Biochemist: A valine sits in a loop of the target, with the nanobody's CDR3 gathered around both its side chain and its backbone. The target is a DUF6894 domain-containing protein from Methylobacterium.

Its sequence is: MPCFFFDIRDGHLIVDDVGSEFPNVHAARNAAIKVLPDVAREQIGAGESREVSVLMRDEAGRNLFTATLNLTCRWLVDTA

The starting nanobody is: QLQLVETGGGLVKPGGSLRLSCVVSGFYFGLFSLAWVRQAPGKELEWVSSILVYDSTAYYEDSVKGRFTISTDNAKNTLYLQMSSLKPEDTAVYYCARHARRGGRMVFYHWGQGTQVTVSS

Here is the predicted structure of the unmutated complex.
């Protein structure tokens, strides 16, 4: 089975130098998308805009796929 | 930091059952290939079972097929090994680990501390 590597940015960069095997690139892509809610859930923010992302690479180090979740927050009223 | 902690070992009679647990923290569980490996006294490490967390695809060493079941609880970031029909030959320290294939070989990373399983009359 092919091996894929997943770098995650959740306020800091976590580089994957171990990798994981998947039946094909589509299964790996789906796993990358599915992990983003878990990354976002573990972010404990103060209500500011946030970005979390995943970068999927193959065994040759080639960048194959990226997915990004953004939270954008703004007050619609004056609070002060 | 990735941490794996094994629990659930103990003393059990032949034919008995035991469930091992491995709690994974410090990284995102759903992307892993995870394994149970064991080491009997004076023996080399032996691969027991592996699972792809993404779709729960499981693989087993021939000697444990039909007796052991690997599984995960993703909400708890926990890997399990349900062992039944235990034999004295299953006596070992059991470790959980992350793994990948390198050049056609399985390579294990991020070992836990291990949990002792003893099967004896």
């Amino acid at each position: 089975m092919p091996c894929f590597f997943f770098d995650i940015r959740d306020g800091h960069l976590i580089v994957d130098d171990v990798g994981s095997e998947f039946p094909n690139v589509h299964a790996a892509r789906n796993a990358a998308i599915k992990v983003l809610p878990d990354v976002a859930r573990e972010q404990i923010g103060a209500g500011e805009s946030r970005e979390v992302s995943v970068l999927m690479r193959d065994e040759a180090g080639r960048n194959l796929f990226t997915a990004t979740l953004n939270l954008t927050c703004r007050w619609l009223v004056d609070t002060a | 930091q990735l941490q794996l902690v094994e629990t659930g070992g103990g003393l059990v009679k032949p034919g008995g059952s035991l469930r091992l647990s491995c709690v994974v923290s410090g990284f995102y569980f759903g992307l892993f290939s995870l394994a149970w490996v064991r080491q009997a006294p004076g023996k080399e490490l032996e691969w027991v079972s592996s699972i792809l967390v993404y779709d729960s695809t499981a693989y087993y060493e021939d000697s444990v097929k039909g007796r052991f079941t690997i599984s995960t609880d993703n909400a708890k970031n926990t890997l399990y090994l349900q062992m039944s029909s235990l034999k004295p030959e299953d006596t070992a320290v059991y470790y959980c680990a992350r793994h990948a294939r390198r050049g056609g070989r399985m390579v294990f990373y991020h070992w836990g501390q291990g949990t002792q399983v003893t099967v004896s009359s």

Structural biologist: That is the target's Val18, numbering each chain sequentially rather than by an antibody scheme. The structures and all shifts in binding are predictions, not measurements.

Biochemist: The first round is R101K. The binder's Arg101 lies against the target's Glu21 and forms a salt bridge with it. What happens?

Structural biologist: It comes out level in the prediction, so the starting design remains the running best. Lysine still touches Glu21 and makes a backbone hydrogen bond to it, which may offset the lost salt bridge.

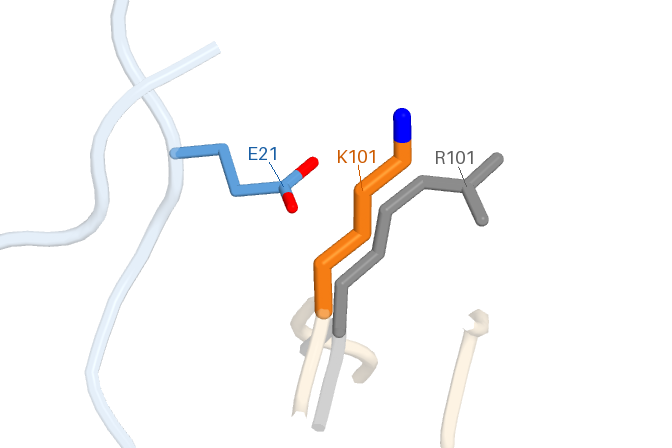
R101K beside the target's Glu21, with the old side chain gray, the new one orange and target residues blue. These views use one predicted model apiece and draw its polar contacts as dashes; the description keeps to bonds found in a majority of the models.

Biochemist: What about Y109F? The binder's Tyr109 rests on the target's Val18.

Structural biologist: The prediction hardly moves. Phenylalanine keeps that contact, so the hydroxyl seems dispensable.

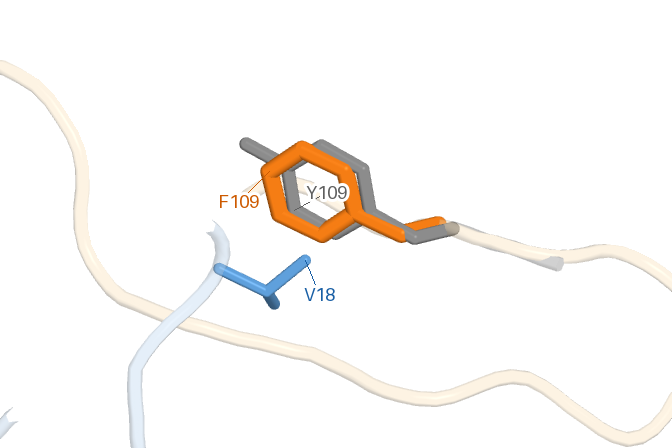
Y109F beside the target's Val18.

Biochemist: In CDR2, Tyr54 touches the target's Phe22, Ala27, Asn30, Ala31 and Lys34. How does Y54F fare?

Structural biologist: About even. The ring keeps Phe22, Asn30 and Ala31, while the binder's Arg102 picks up the target's Phe5. The ring probably does most of the work on this largely helical patch.

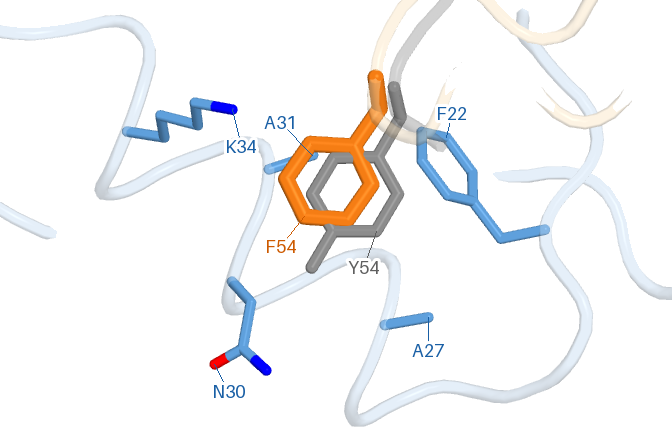
Y54F with the target's Phe22, Ala27, Asn30, Ala31 and Lys34.

Biochemist: And L31F? In CDR1, Leu31 nestles against the target's Phe6, Ala31 and Val35, with a backbone hydrogen bond to Ser20.

Structural biologist: It comes out neither ahead nor behind. Phenylalanine trades the target's Ala31 for Ile8 and keeps the rest, so this hydrophobic patch apparently has room for a ring.

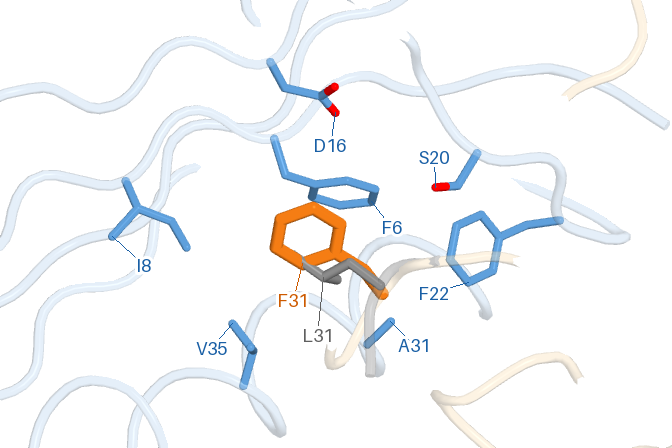
L31F among target residues including Phe6, Ile8, Ser20, Ala31 and Val35.

Biochemist: Y54W enlarges the binder's ring between the target's Phe22 and the neighboring helix. What follows?

Structural biologist: Another tie in the prediction. Tryptophan reaches the target's Pro23 but gives up Asn30 and Lys34, seemingly an even exchange.

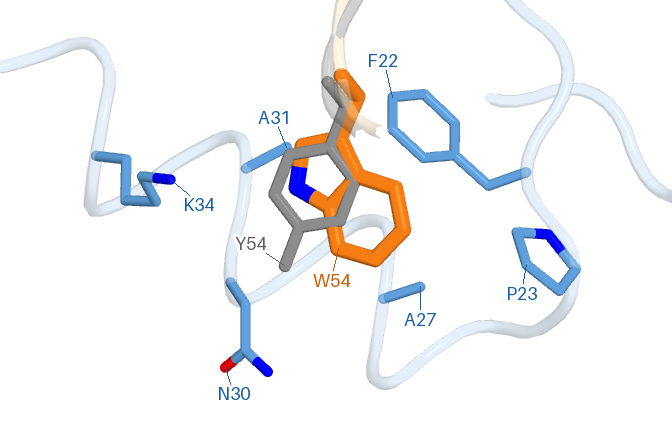
Y54W with the target's Phe22, Pro23, Ala27, Asn30, Ala31 and Lys34.

Biochemist: And Y54E, placing a carboxylate where tyrosine meets that same patch?

Structural biologist: That comes out behind in the prediction. The nanobody has no reliable placement, so I can only infer that a charged side chain is a poor substitute for a ring over phenylalanine and alanines.

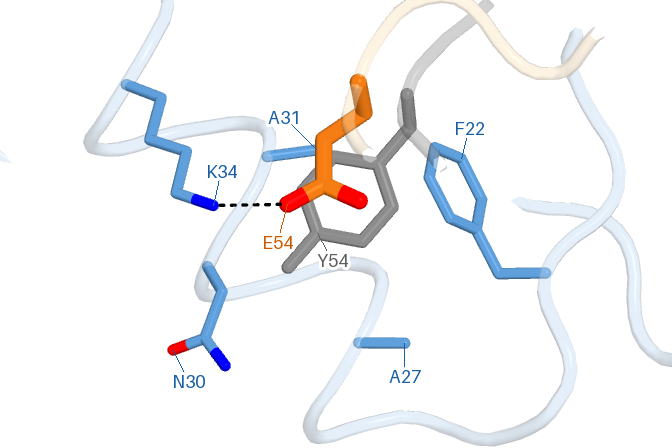
Y54E with the target's Phe22, Ala27, Asn30, Ala31 and Lys34.

Biochemist: Next is L31A+Y59V. Leu31 sits on the target's Phe6 patch, while the binder's Tyr59 only grazes the target's Met1.

Structural biologist: The pair falls behind the running best, with no trustworthy model of the complex. Shortening leucine plausibly leaves hydrophobic surface uncovered, but either replacement could be responsible.

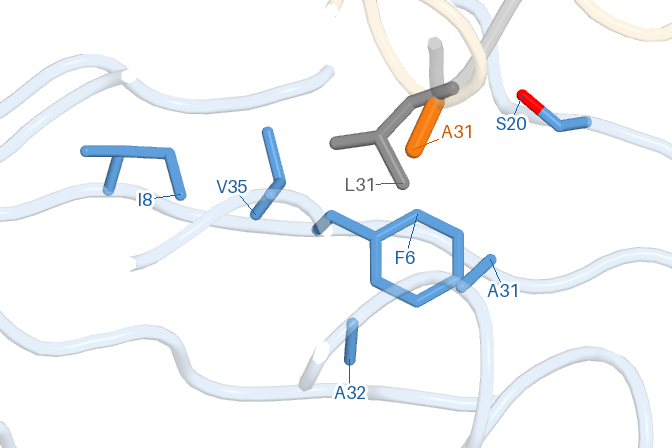
L31A with target residues including Phe6, Ile8, Ala31 and Val35.

Biochemist: The binder's Phe32 just brushes the target's Ser20. What does F32Y do?

Structural biologist: Predicted binding stays much the same. Tyrosine also only brushes Ser20, and its hydroxyl apparently finds no partner on the target.

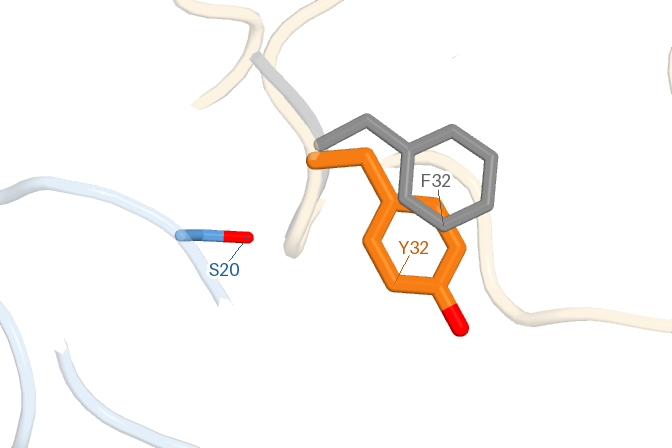
F32Y near the target's Ser20.

Biochemist: How about R105T, at a CDR3 position with no consistent target contact?

Structural biologist: It comes out level. Threonine makes no lasting contact either, which suggests the position lies outside the interface.

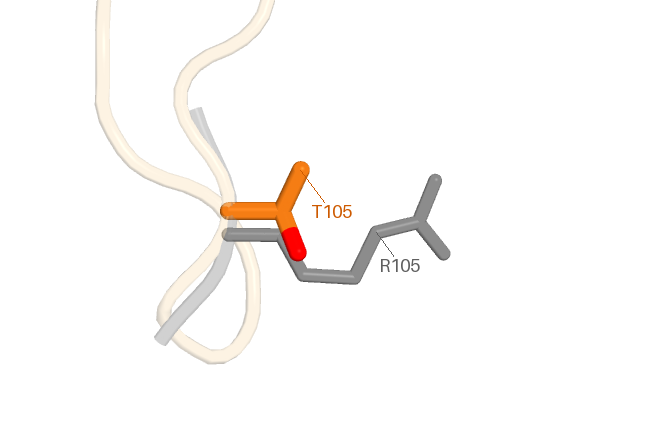
R105T, with no target residue close enough to be drawn.

Biochemist: L31S+R101N changes both the leucine on the target's Phe6 patch and the arginine paired with its Glu21. Where does that land?

Structural biologist: Behind in the prediction, and too uncertain in placement to show contacts. I suspect the small, polar serine facing hydrophobic residues, although this round doesn't separate the replacements.

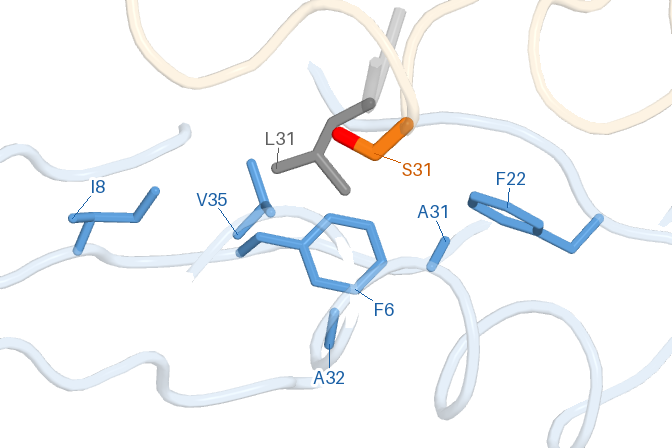
L31S with target residues including Phe6, Ile8, Phe22, Ala31 and Val35.

Biochemist: What if R101T alone removes that salt bridge to Glu21?

Structural biologist: The design holds level. Threonine hydrogen-bonds to Glu21 through both backbone and side chain, so a positive charge appears optional here.

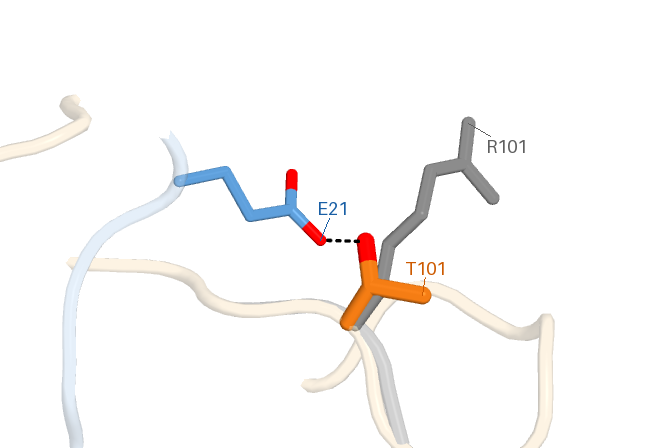
R101T beside the target's Glu21.

Biochemist: Now Y54R+R102G. Tyr54 covers the target's Phe22 patch, and the binder's Arg102 hydrogen-bonds to the backbone of the target's Asp17 and Val18.

Structural biologist: The prediction puts it behind, so the starting design is still the running best. No dependable complex emerges. Glycine has no side chain to reach that backbone, and arginine brings charge to a largely nonpolar patch. Either or both may hurt.

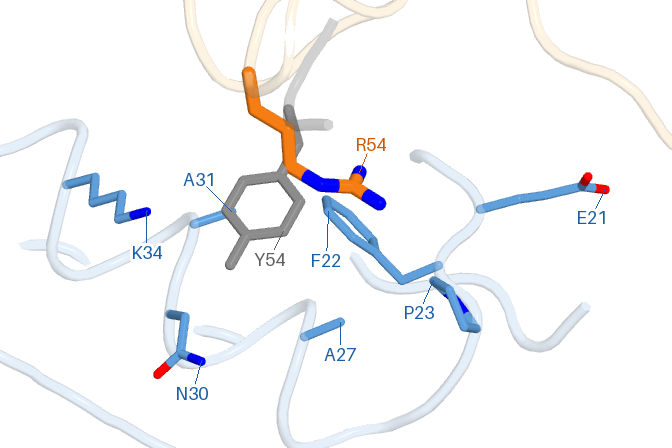
Y54R with target residues including Glu21, Phe22, Asn30 and Lys34.

Biochemist: F32L returns to the binder's phenylalanine that skims the target's Ser20. What is the result?

Structural biologist: It comes out far ahead in the prediction and becomes the running best. Leucine itself still hardly reaches Ser20. Elsewhere, the binder's Phe27 gains the target's Asp16 and its Tyr59 settles on Met1, while its Tyr54 loses Ala27. A smaller side chain may let CDR1 sit differently, but the contacts don't explain so large a gain.

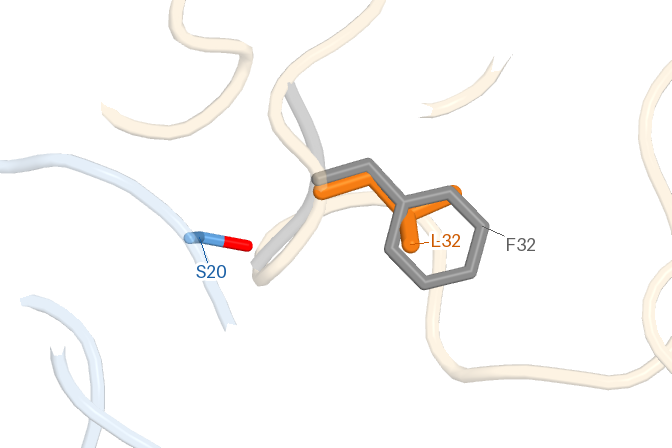
F32L near the target's Ser20.

Biochemist: With Leu32 carried forward, what about L31M+Y54F? Leu31 touches the target's Phe6, Ala31 and Val35. Tyr54 touches the target's Phe22, Asn30, Ala31 and Lys34, with a backbone hydrogen bond to that lysine.

Structural biologist: This pair comes out far behind. Methionine loses the target's Ala31, and phenylalanine keeps the packing without the hydrogen bond. The binder's Leu52 shifts from the target's Phe22 to Met1, which Tyr59 leaves. Y54F alone is level on the starting design, which casts suspicion on the flexible methionine, but the background differs and the combination may matter.

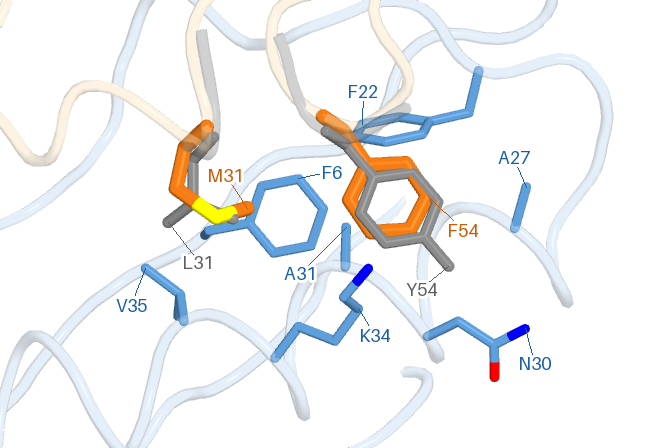
L31M+Y54F with target residues including Phe6, Phe22, Ala31, Lys34 and Val35.

Biochemist: Then S33N+S56G. The binder's Ser33 touches the target's Ser20, makes a backbone hydrogen bond to it, and bonds to Glu21's backbone. The binder's Ser56 has no regular partner.

Structural biologist: They come out even with the running best and aren't kept. Asparagine retains only the Glu21 bond, glycine stays out of contact, and Tyr59 loses the target's Met1. Those losses seem to cost little.

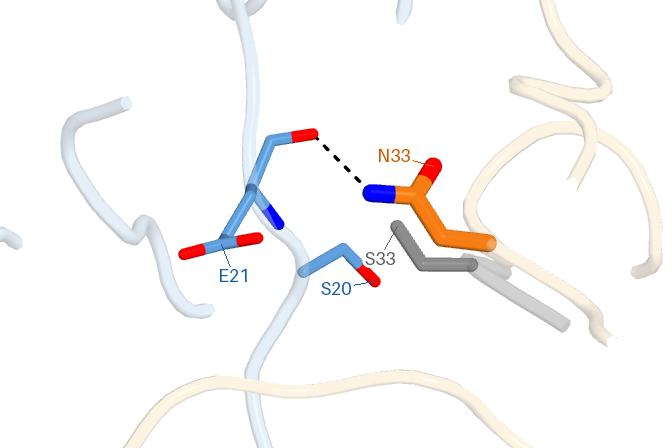
S33N beside the target's Ser20 and Glu21.

Biochemist: And R98G? In CDR3, Arg98 forms a salt bridge with the target's Asp16, leans on Val18 and hydrogen-bonds to Gly19's backbone.

Structural biologist: In the prediction it drops far behind. Glycine keeps none of those contacts, and new ones from the binder's Leu52 to Pro23 and its Arg101 to Glu21 don't compensate. Arginine probably anchors this target loop by supplying charge, packing and hydrogen bonding at once.

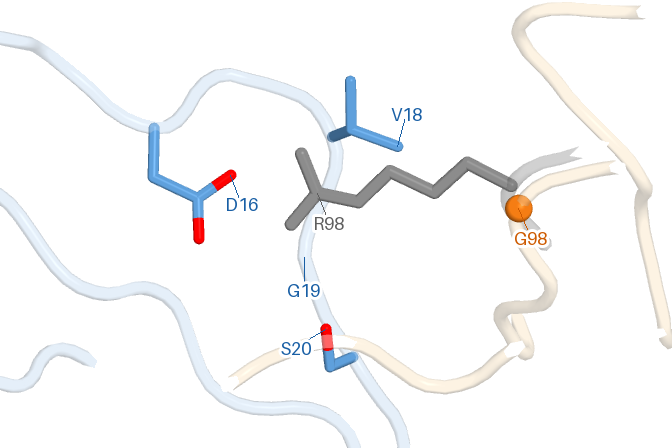
R98G with the target's Asp16, Val18, Gly19 and Ser20.

Biochemist: What about S33N+A100S? Ser33 again starts against the target's Ser20 and Glu21, and the binder's Ala100 rests on Val18.

Structural biologist: Together they come out ahead in the prediction and join Leu32 in the running best. Ser100 keeps Val18 and adds hydrogen bonds to the target's backbone at Val18 and Gly19. Asn33 only skims Ser20 and Glu21, while the binder's His99 gains a hydrogen bond to Glu21. Since S33N ties when paired with S56G, the new hydroxyl is the likelier cause, though no round isolates it.

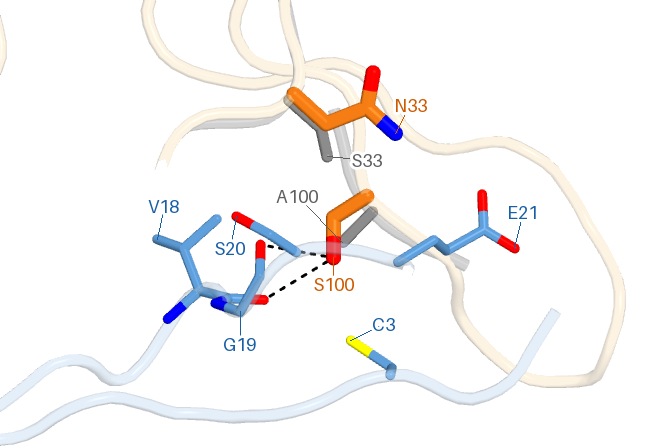
S33N+A100S with the target's Cys3, Val18, Gly19, Ser20 and Glu21.

Biochemist: On that design, how does Y28P do? The binder's Tyr28 lies across the target's Ile8, Val35 and Val39 and hydrogen-bonds to Asp10.

Structural biologist: The prediction places it ahead, and it is kept. Proline holds the same hydrophobic contacts without the Asp10 bond. The binder's Asn33 now engages Ser20 and Glu21's backbone, and Tyr54 regains Ala27, though the hydrogen bonds from Tyr54 to Lys34 and His99 to Glu21 disappear. Proline restricts the backbone, so it may steady CDR1 in a suitable shape.

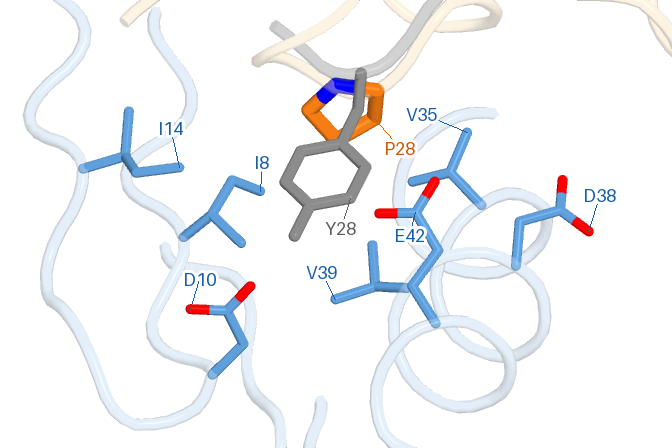
Y28P with target residues including Ile8, Asp10, Val35 and Val39.

Biochemist: Which design is best overall?

Structural biologist: The one carrying Y28P+F32L+S33N+A100S. It comes out far ahead of the start in the prediction, with a confidently modelled interface.

Its sequence is: QLQLVETGGGLVKPGGSLRLSCVVSGFPFGLLNLAWVRQAPGKELEWVSSILVYDSTAYYEDSVKGRFTISTDNAKNTLYLQMSSLKPEDTAVYYCARHSRRGGRMVFYHWGQGTQVTVSS

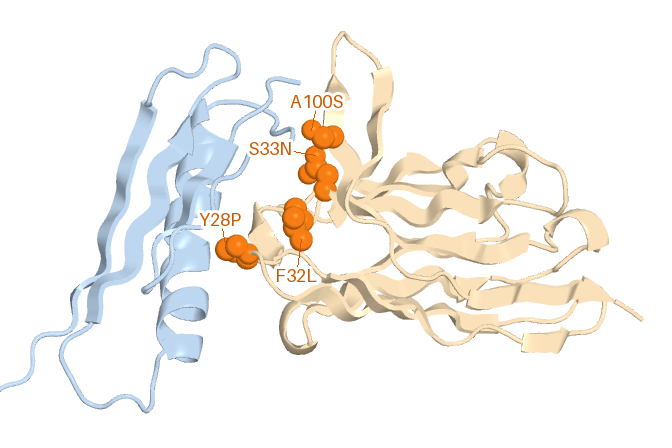
The final complex, with the target pale blue, the binder pale orange and the side chains that differ from the start as orange spheres.

Biochemist: So what does this target want from a binder?

Structural biologist: Along the target's loop from Asp16 to Glu21, the predictions favor arginine at binder position 98 and probably a small hydrogen-bond donor at 100. The binder's Arg102 also holds that backbone, while 109 accepts tyrosine or phenylalanine against Val18, and 101 accepts arginine, lysine or threonine opposite Glu21.

For the target's hydrophobic surface, they favor leucine or phenylalanine at binder position 31 against Phe6 and Val35, an aromatic ring at 54 against Phe22, and proline at 28 against Ile8 and Val39. Leucine is strongly preferred to phenylalanine at 32, despite scarcely meeting the target.

They argue against removing Arg98 or putting glutamate at 54. Less certainly, because the evidence comes from paired replacements, they also disfavor alanine, serine or methionine at 31, arginine at 54 and glycine at 102.